# A nanobody against Xylella fastidiosa shikimate kinase

Target shikimate kinase: MNPAPNLVMIGPMGAGKSSIGRRIAKHFSLHFADTDHAIVERAGTNISAIFKYSGEPEFRRLEREVLHDLLNHENQLIATGGGTILDPENRRCMQERGFVVFLKINVNTQLERLAHDRYRPLLQQIDRKQVLSDLYATRQPLYQQIADMIVTTDHMSPNTATAQLILDLTAHWQKSSNAA

Starting nanobody, numbered sequentially along its chain: QVQLQESGGGLVQAGGSLRLSCTTSGRTSSILLISWFRQAPGEEREFVGAIFLISGSTDYADSVKGRFTISRDNAKNTFYLQMNSLKTEDTAVYYCAALLSSLVLRVLDQFYWGQGTQVTVSS

The two are predicted to dock like this:
Amino acid sequence: MNPAPNLVMIGPMGAGKSSIGRRIAKHFSLHFADTDHAIVERAGTNISAIFKYSGEPEFRRLEREVLHDLLNHENQLIATGGGTILDPENRRCMQERGFVVFLKINVNTQLERLAHDRYRPLLQQIDRKQVLSDLYATRQPLYQQIADMIVTTDHMSPNTATAQLILDLTAHWQKSSNAA
Amino acid sequence: QVQLQESGGGLVQAGGSLRLSCTTSGRTSSILLISWFRQAPGEEREFVGAIFLISGSTDYADSVKGRFTISRDNAKNTFYLQMNSLKTEDTAVYYCAALLSSLVLRVLDQFYWGQGTQVTVSS
Repeated sequence: MNPAPNLVMIGPMGAGKSSIGRRIAKHFSLHFADTDHAIVERAGTNISAIFKYSGEPEFRRLEREVLHDLLNHENQLIATGGGTILDPENRRCMQERGFVVFLKINVNTQLERLAHDRYRPLLQQIDRKQVLSDLYATRQPLYQQIADMIVTTDHMSPNTATAQLILDLTAHWQKSSNAA
Repeated sequence: QVQLQESGGGLVQAGGSLRLSCTTSGRTSSILLISWFRQAPGEEREFVGAIFLISGSTDYADSVKGRFTISRDNAKNTFYLQMNSLKTEDTAVYYCAALLSSLVLRVLDQFYWGQGTQVTVSS
């Protein structure tokens, strides 16, 4: 295994990448970064506005820039957006510069964690479970392809998931660095 | 990224049938679902039905169940809305829309829309 200077959290929205990620970063004395937050800071506006006025290609361009900048540092824990893995260069960079943790949840758990009733009139008329199921089917192979570790967080509190992940990372995070 | 073009609208008598087409171009391999919406004068745009491209399942608004059917022709990147037993209340501009597999769940509206095609049902 190559040295892994950073930890990278991937997975669907609702998996706990930021909440669990912050706790893990504190335990291992890493700097926590969230790519969505960094995109907002770089753009000077929120993500919905980026989509509305500049479009998805601009969002994905900013996402790539932010991710690559963060990965060029060390001792980062980087929580990524659910679609970050769609770009092959992002996948390559995450594997080269980080130990990739896939936080996995099933669709029903995702629906429960995303059940906040914010206004989405057009999407609310469509079968949201089917949207999430089909979305996961397109993304799960990519998550699995680059993951160094997979952790299922269904039915776990953030504290329980964090404790389990600390044990697993302590055992497995350090890719072989002194064998070279 | 994706362009959609509707066609097939027109004037039809109540009880009649009409088939709308939605031709997709651009990054069509990224399409997660194709949906039809309609908007009558003075009303908000409302859901008619959708076809989910991974599962192949379809879903329809209660007001059109049993009368409307969505299908696809993969060879032509074309989707159809077959409308049977048309009623005067089906009169609207019909839009096809795509939701892509690249969607960001925190963003409210990410549909790519066609320009719309008018359907008028006379009594």

All structures and outcomes here come from comparing computed models, not from measurement.

## CDR2 and the middle of CDR3

What does Phe52Gly, in the binder's CDR2, do to the starting design?

Result: The variant ranks far worse. Phe52 lies against target Ile126, Gln130, Val131 and Asp134, and with glycine the nanobody cannot be placed reliably. Losing the ring probably removes an important support.

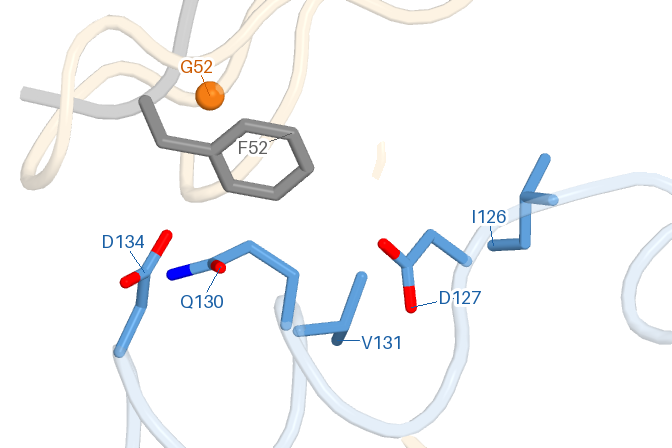
Phe52Gly, with the old side chain gray, the new residue orange, and target Ile126, Gln130, Val131 and Asp134 blue. Throughout, dashed lines are the polar contacts of just the one model drawn; some don't hold up in repeat predictions, and the text doesn't count them.

How does Val104Asp fare in CDR3?

Result: The calculation favors it, and it becomes the incumbent, the design on which further swaps are made. Valine touches target Phe51 and Phe59, while aspartate keeps only Phe51. The acid may suit nearby target Arg60, but no salt bridge appears, so the contacts leave the gain unexplained.

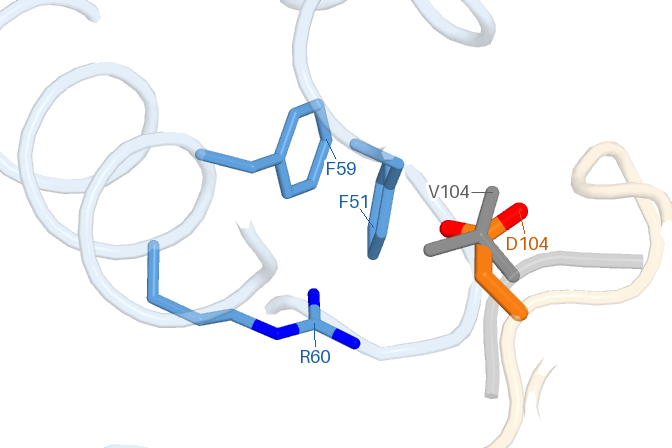
Val104Asp beside target Phe51, Phe59 and Arg60.

Does shortening the neighboring side chain, with Leu103Val, matter?

Result: The rank is about the same, and leucine stays. Either residue packs against target Leu135 and hydrogen-bonds through its backbone to target Arg139. Elsewhere in the binder, new CDR2 hydrogen bonds may offset contacts lost by Leu105.

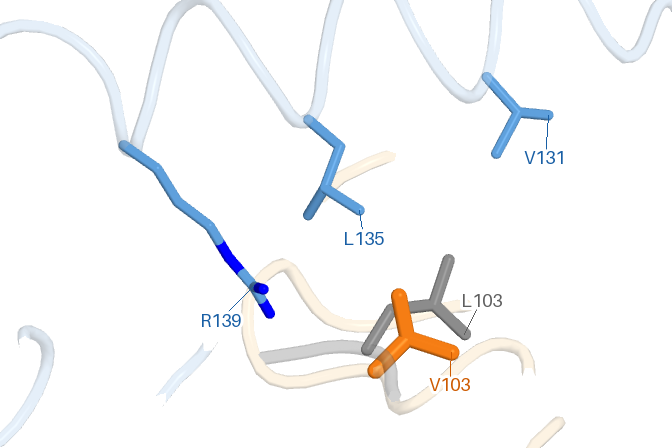
Leu103Val with target Val131, Leu135 and Arg139.

What follows when Leu108Glu adds another acid to CDR3?

Result: It ranks slightly better and is carried forward. Leucine rests on target Tyr119 and Arg120, glutamate on Arg120 alone. A negative charge plausibly suits that arginine even without a salt bridge, though a new contact between binder Arg106 and target Ile47 could also contribute.

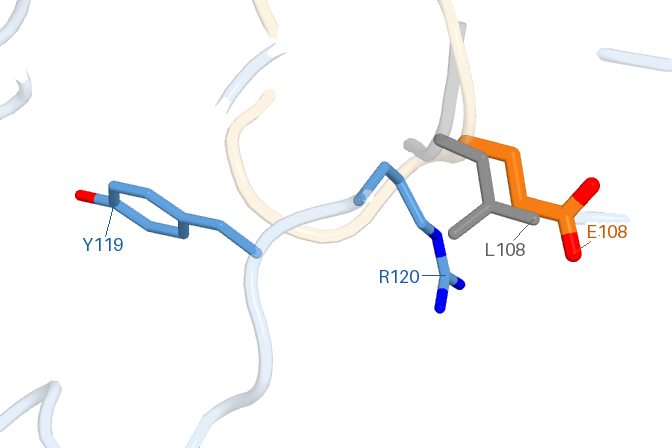
Leu108Glu beside target Tyr119 and Arg120.

How is an aromatic ring received farther along CDR3, in Gln110Phe?

Result: The calculation disfavors it. Glutamine only grazes target Phe51, whereas phenylalanine settles against target Arg120 and Leu123. Meanwhile, binder Phe52 loses touch with target Ile126 and Asp134, suggesting that the local packing comes at the expense of CDR2.

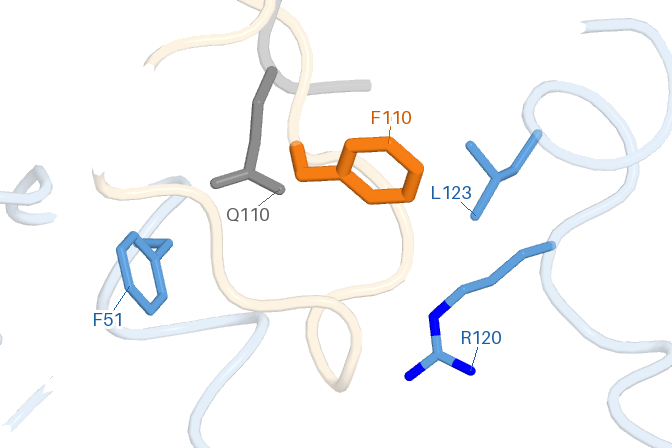
Gln110Phe with target Phe51, Arg120 and Leu123.

## Around target Asp134 and Phe51

What does a positive charge in CDR2, from Ser55Arg, bring?

Result: This variant ranks slightly worse. Serine hydrogen-bonds to target Gln130 and, through its backbone, to target Asp134. Arginine forms a salt bridge with Asp134 instead, but binder Phe52 and Ile54 lose contacts with that helix. The longer side chain may disturb the loop's close fit.

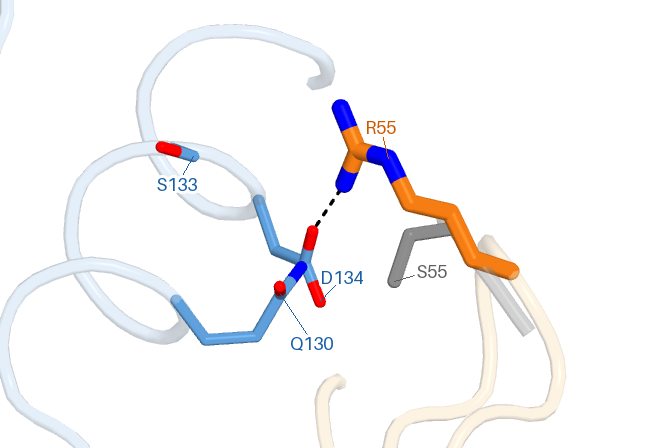
Ser55Arg near target Gln130, Ser133 and Asp134.

What happens when Val107Trp adds bulk to CDR3?

Result: It ranks worse than the incumbent. Tryptophan keeps valine's contact with target Phe51, reaches target Glu56 and gains a backbone hydrogen bond to target Arg120. However, binder Ile54 and Ser55 lose their backbone bonds to target Asp134, which may outweigh those gains.

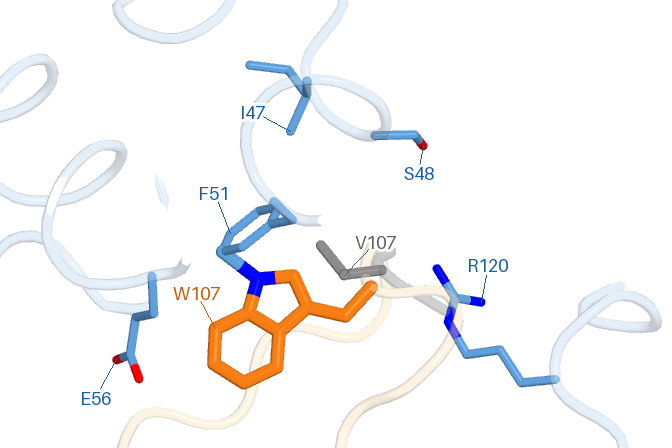
Val107Trp among target Ile47, Ser48, Phe51, Glu56 and Arg120.

How does a smaller, more polar ring compare in CDR2, with Phe52His?

Result: The swap is disfavored. Of phenylalanine's target partners, histidine retains just Gln130, giving up Ile126, Val131 and Asp134. It probably covers this partly hydrophobic patch less well.

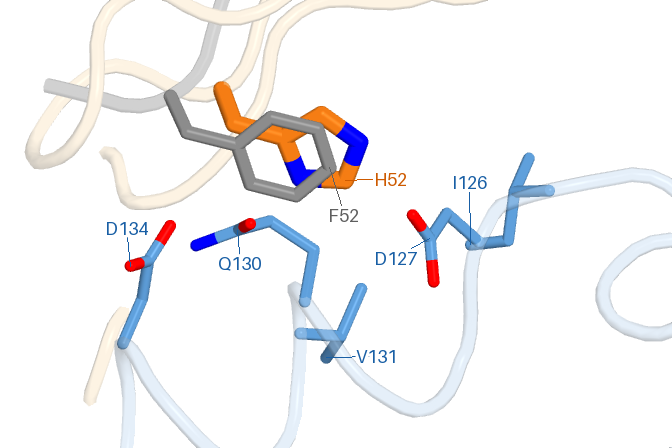
Phe52His with target Ile126, Gln130, Val131 and Asp134.

And what of a small hydroxyl side chain there, in Phe52Ser?

Result: This too ranks worse. Serine hydrogen-bonds to target Asp134, but the ring's packing is gone, and binder Ile54 and Ser55 lose hydrogen bonds to the same helix. The new polar contact seems a poor substitute for a broad nonpolar surface.

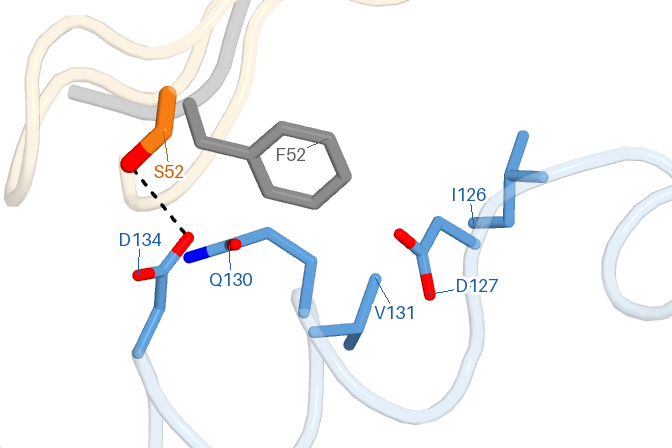
Phe52Ser with target Ile126, Gln130, Val131 and Asp134.

## The early part of CDR3

Does the extra methyl group of Ser102Thr make a difference?

Result: The ranking is essentially unchanged, so serine remains. Both residues hydrogen-bond to target Glu56 and, by the backbone, to target Arg60. Threonine adds packing against target Glu56 and Leu86 without evident benefit.

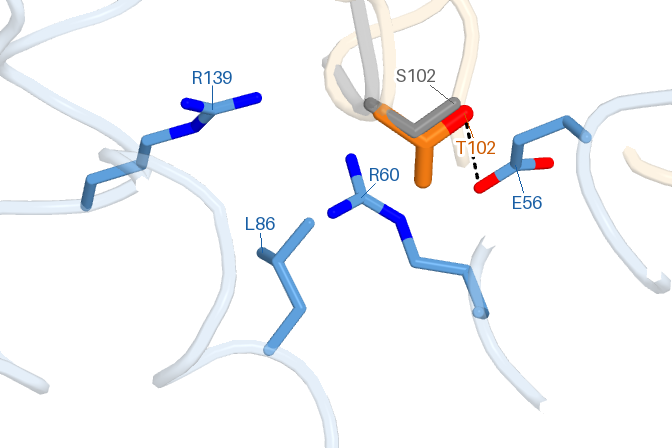
Ser102Thr among target Glu56, Arg60, Leu86 and Arg139.

What about the same change one position earlier, Ser101Thr?

Result: It ranks better, and Thr101 joins Asp104 and Glu108 in the incumbent. Like serine, threonine sits against target Thr138 with a backbone hydrogen bond to target Arg139. Binder Ser57 also comes to touch target Gln130. The branched side chain may fill the space better or steady the loop, although its own partners are unchanged.

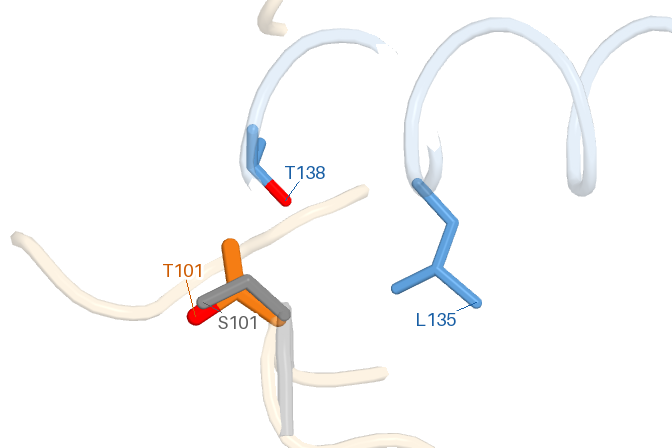
Ser101Thr beside target Leu135 and Thr138.

With Thr101 now in the binder, how does Ser102Thr fare?

Result: Again the calculation has no real preference, and the swap is not kept. The hydrogen bonds to target Glu56 and Arg60 persist, and threonine once more reaches target Leu86. Its new neighbor does not appear to make that contact more valuable.

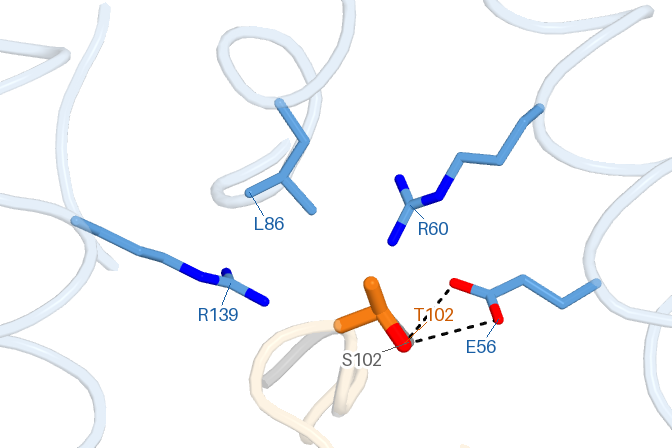
Ser102Thr with target Glu56, Arg60, Leu86 and Arg139.

## Around target Ile126 and Thr138

What does an acid do late in CDR3, in Phe111Glu?

Result: The calculation strongly disfavors it. Phe111 leans on target Ile126, and the glutamate variant yields no trustworthy model of the complex. Placing a charge against a hydrophobic side chain is a likely cause, since it sheds water without gaining a polar partner.

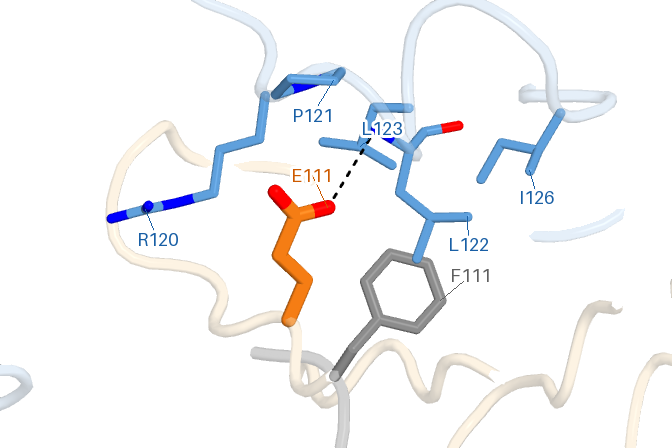
Phe111Glu near target Arg120, Leu122, Leu123 and Ile126.

Back in CDR2, what comes of adding a hydroxyl to the ring, with Phe52Tyr?

Result: The variant ranks worse. Tyrosine still meets target Ile126 and Gln130 and adds a hydrogen bond to the backbone of target Asp127, but it leaves Val131 and Asp134. Binder Ser55 also loses its bonds to Asp134. Accommodating the hydroxyl may shift both ring and loop.

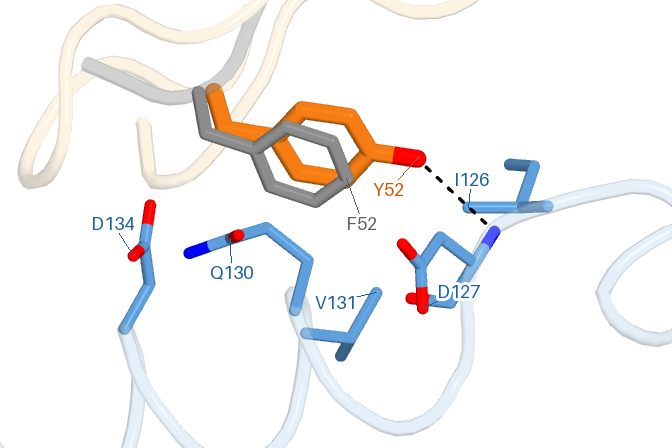
Phe52Tyr with target Ile126, Asp127, Gln130, Val131 and Asp134.

How does an amide serve in CDR3, with Thr101Asn?

Result: It is disfavored. Asparagine preserves the contact with target Thr138 and the backbone bond to target Arg139, so the local partners do not explain the drop. Binder Ser57 parts from target Gln130, and binder Asp104 from target Phe51, hinting at a wider change in seating.

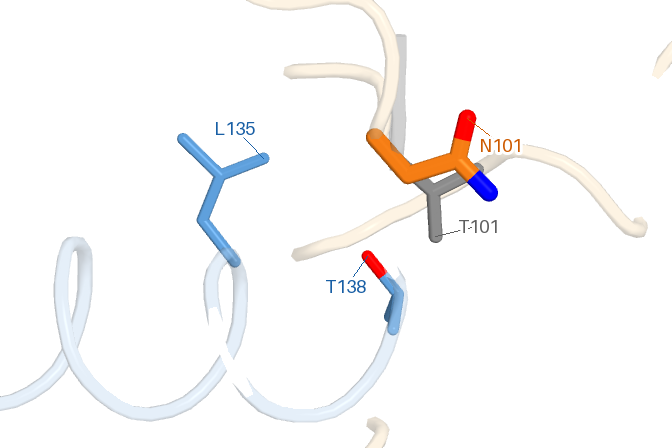
Thr101Asn beside target Leu135 and Thr138.

What if a CDR3 ring gives way to a flexible nonpolar chain, in Phe111Met?

Result: It ranks about level with the incumbent, which keeps phenylalanine. Methionine makes only faint contact with the ring's partner, target Ile126, while binder Arg106 gains backbone bonds to target Ser48 and Tyr119. Set beside the glutamate variant, this suggests that nonpolar character matters more here than aromaticity.

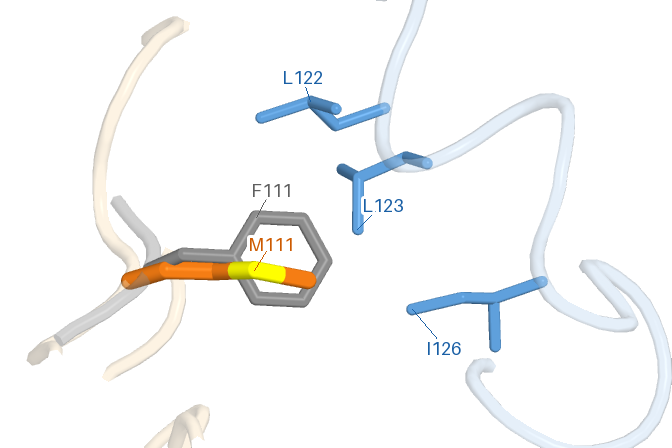
Phe111Met near target Leu122, Leu123 and Ile126.

Where does a larger hydrophobic side chain, in Thr101Leu, leave the design?

Result: It ranks worse. The contacts with target Thr138 and Arg139 survive, but binder Ser57 and Asp104 lose their packing, as they do with asparagine. Since a polar and a nonpolar replacement both fall short, as does serine, threonine's compact, beta-branched shape may be what counts.

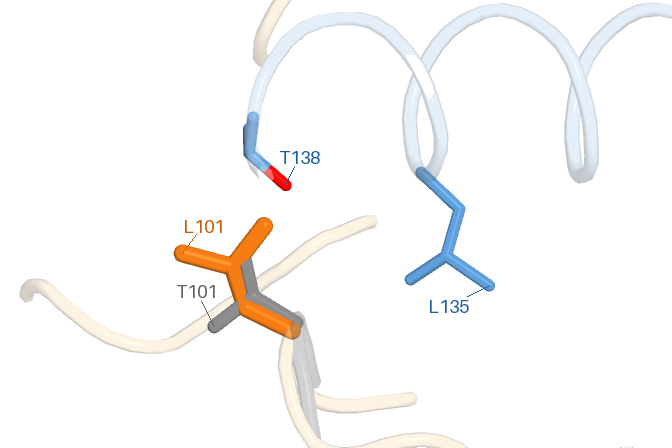
Thr101Leu beside target Leu135 and Thr138.

## Around target Arg120 and Glu56

What does the largest side chain do in CDR3, with Glu108Trp?

Result: The calculation rates it about the same, and glutamate stays. In the incumbent, Glu108 merely brushes target Tyr119 and Arg120. Tryptophan spreads across target Arg120, Leu123, Arg128, Val131 and Leu132. Perhaps the added packing only compensates for losing a favorable charge; a larger contact area need not improve the rank.

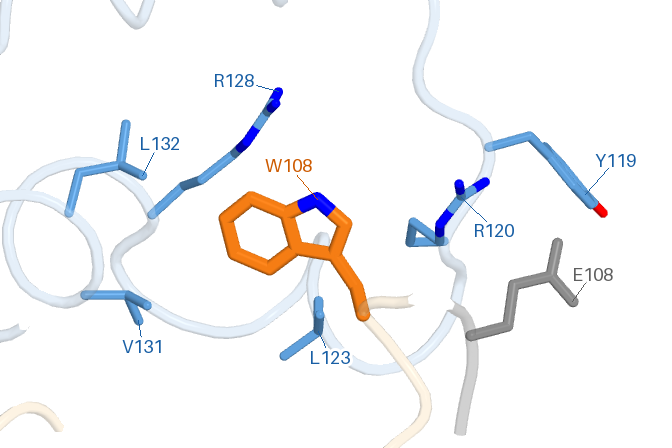
Glu108Trp among target Tyr119, Arg120, Leu123, Arg128, Val131 and Leu132.

How does a longer polar side chain compare early in CDR3, with Ser102Gln?

Result: The rank hardly moves, and serine is retained. Glutamine trades the hydrogen bond to target Glu56 for packing against Glu56 and Leu86. The backbone bond to target Arg60 persists with every residue tried here, which may explain the position's tolerance.

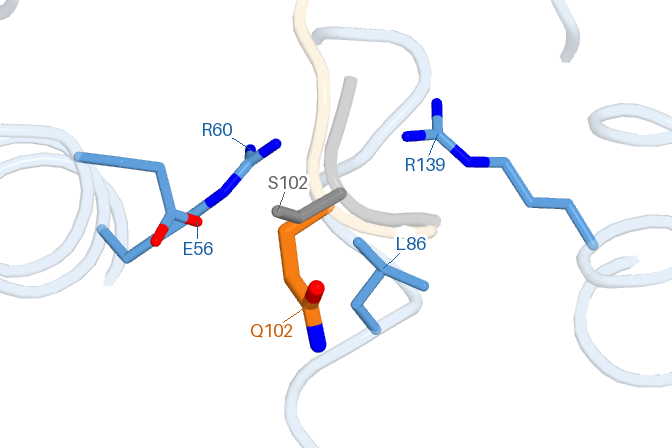
Ser102Gln among target Glu56, Arg60, Leu86 and Arg139.

## The whole interface

The best design carries Val104Asp + Leu108Glu + Ser101Thr. It ranks far better than the start, and its interface is predicted with confidence.

Final nanobody: QVQLQESGGGLVQAGGSLRLSCTTSGRTSSILLISWFRQAPGEEREFVGAIFLISGSTDYADSVKGRFTISRDNAKNTFYLQMNSLKTEDTAVYYCAALLTSLDLRVEDQFYWGQGTQVTVSS

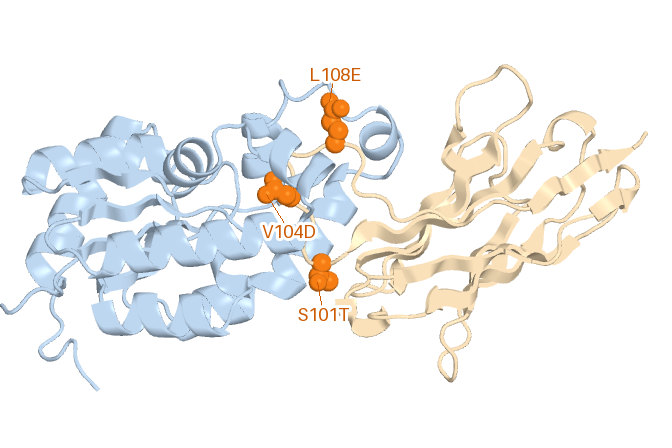
The final complex, with the target pale blue, the binder pale orange, and the side chains changed by Val104Asp + Leu108Glu + Ser101Thr as orange spheres.

The predictions favor a binder that covers target Leu122, Ile126 and Val131 with nonpolar side chains. Binder position 52 is the most demanding, with phenylalanine preferred over glycine, serine, histidine and even tyrosine. Position 111 accepts phenylalanine or methionine. Framework residues Phe37, Phe47 and Trp113 complete this cover, though they are untested. Beside them, serine is slightly preferred to arginine at binder position 55, where it hydrogen-bonds to target Gln130 and Asp134.

In CDR3, the calculation favors threonine at 101 against target Thr138, aspartate at 104 beside target Phe51 and, by a small margin, glutamate over leucine at 108 near target Arg120, where tryptophan does about as well. Binder positions 102 and 103 hold target Arg60 and Arg139 through their backbones and tolerate the swaps tried.

The predictions argue against an acid at binder position 111, longer side chains at 101, and large aromatics at 107 or 110. In particular, they tend to disfavor swaps that gain local contacts while loosening CDR2 from the target helix around Asp134.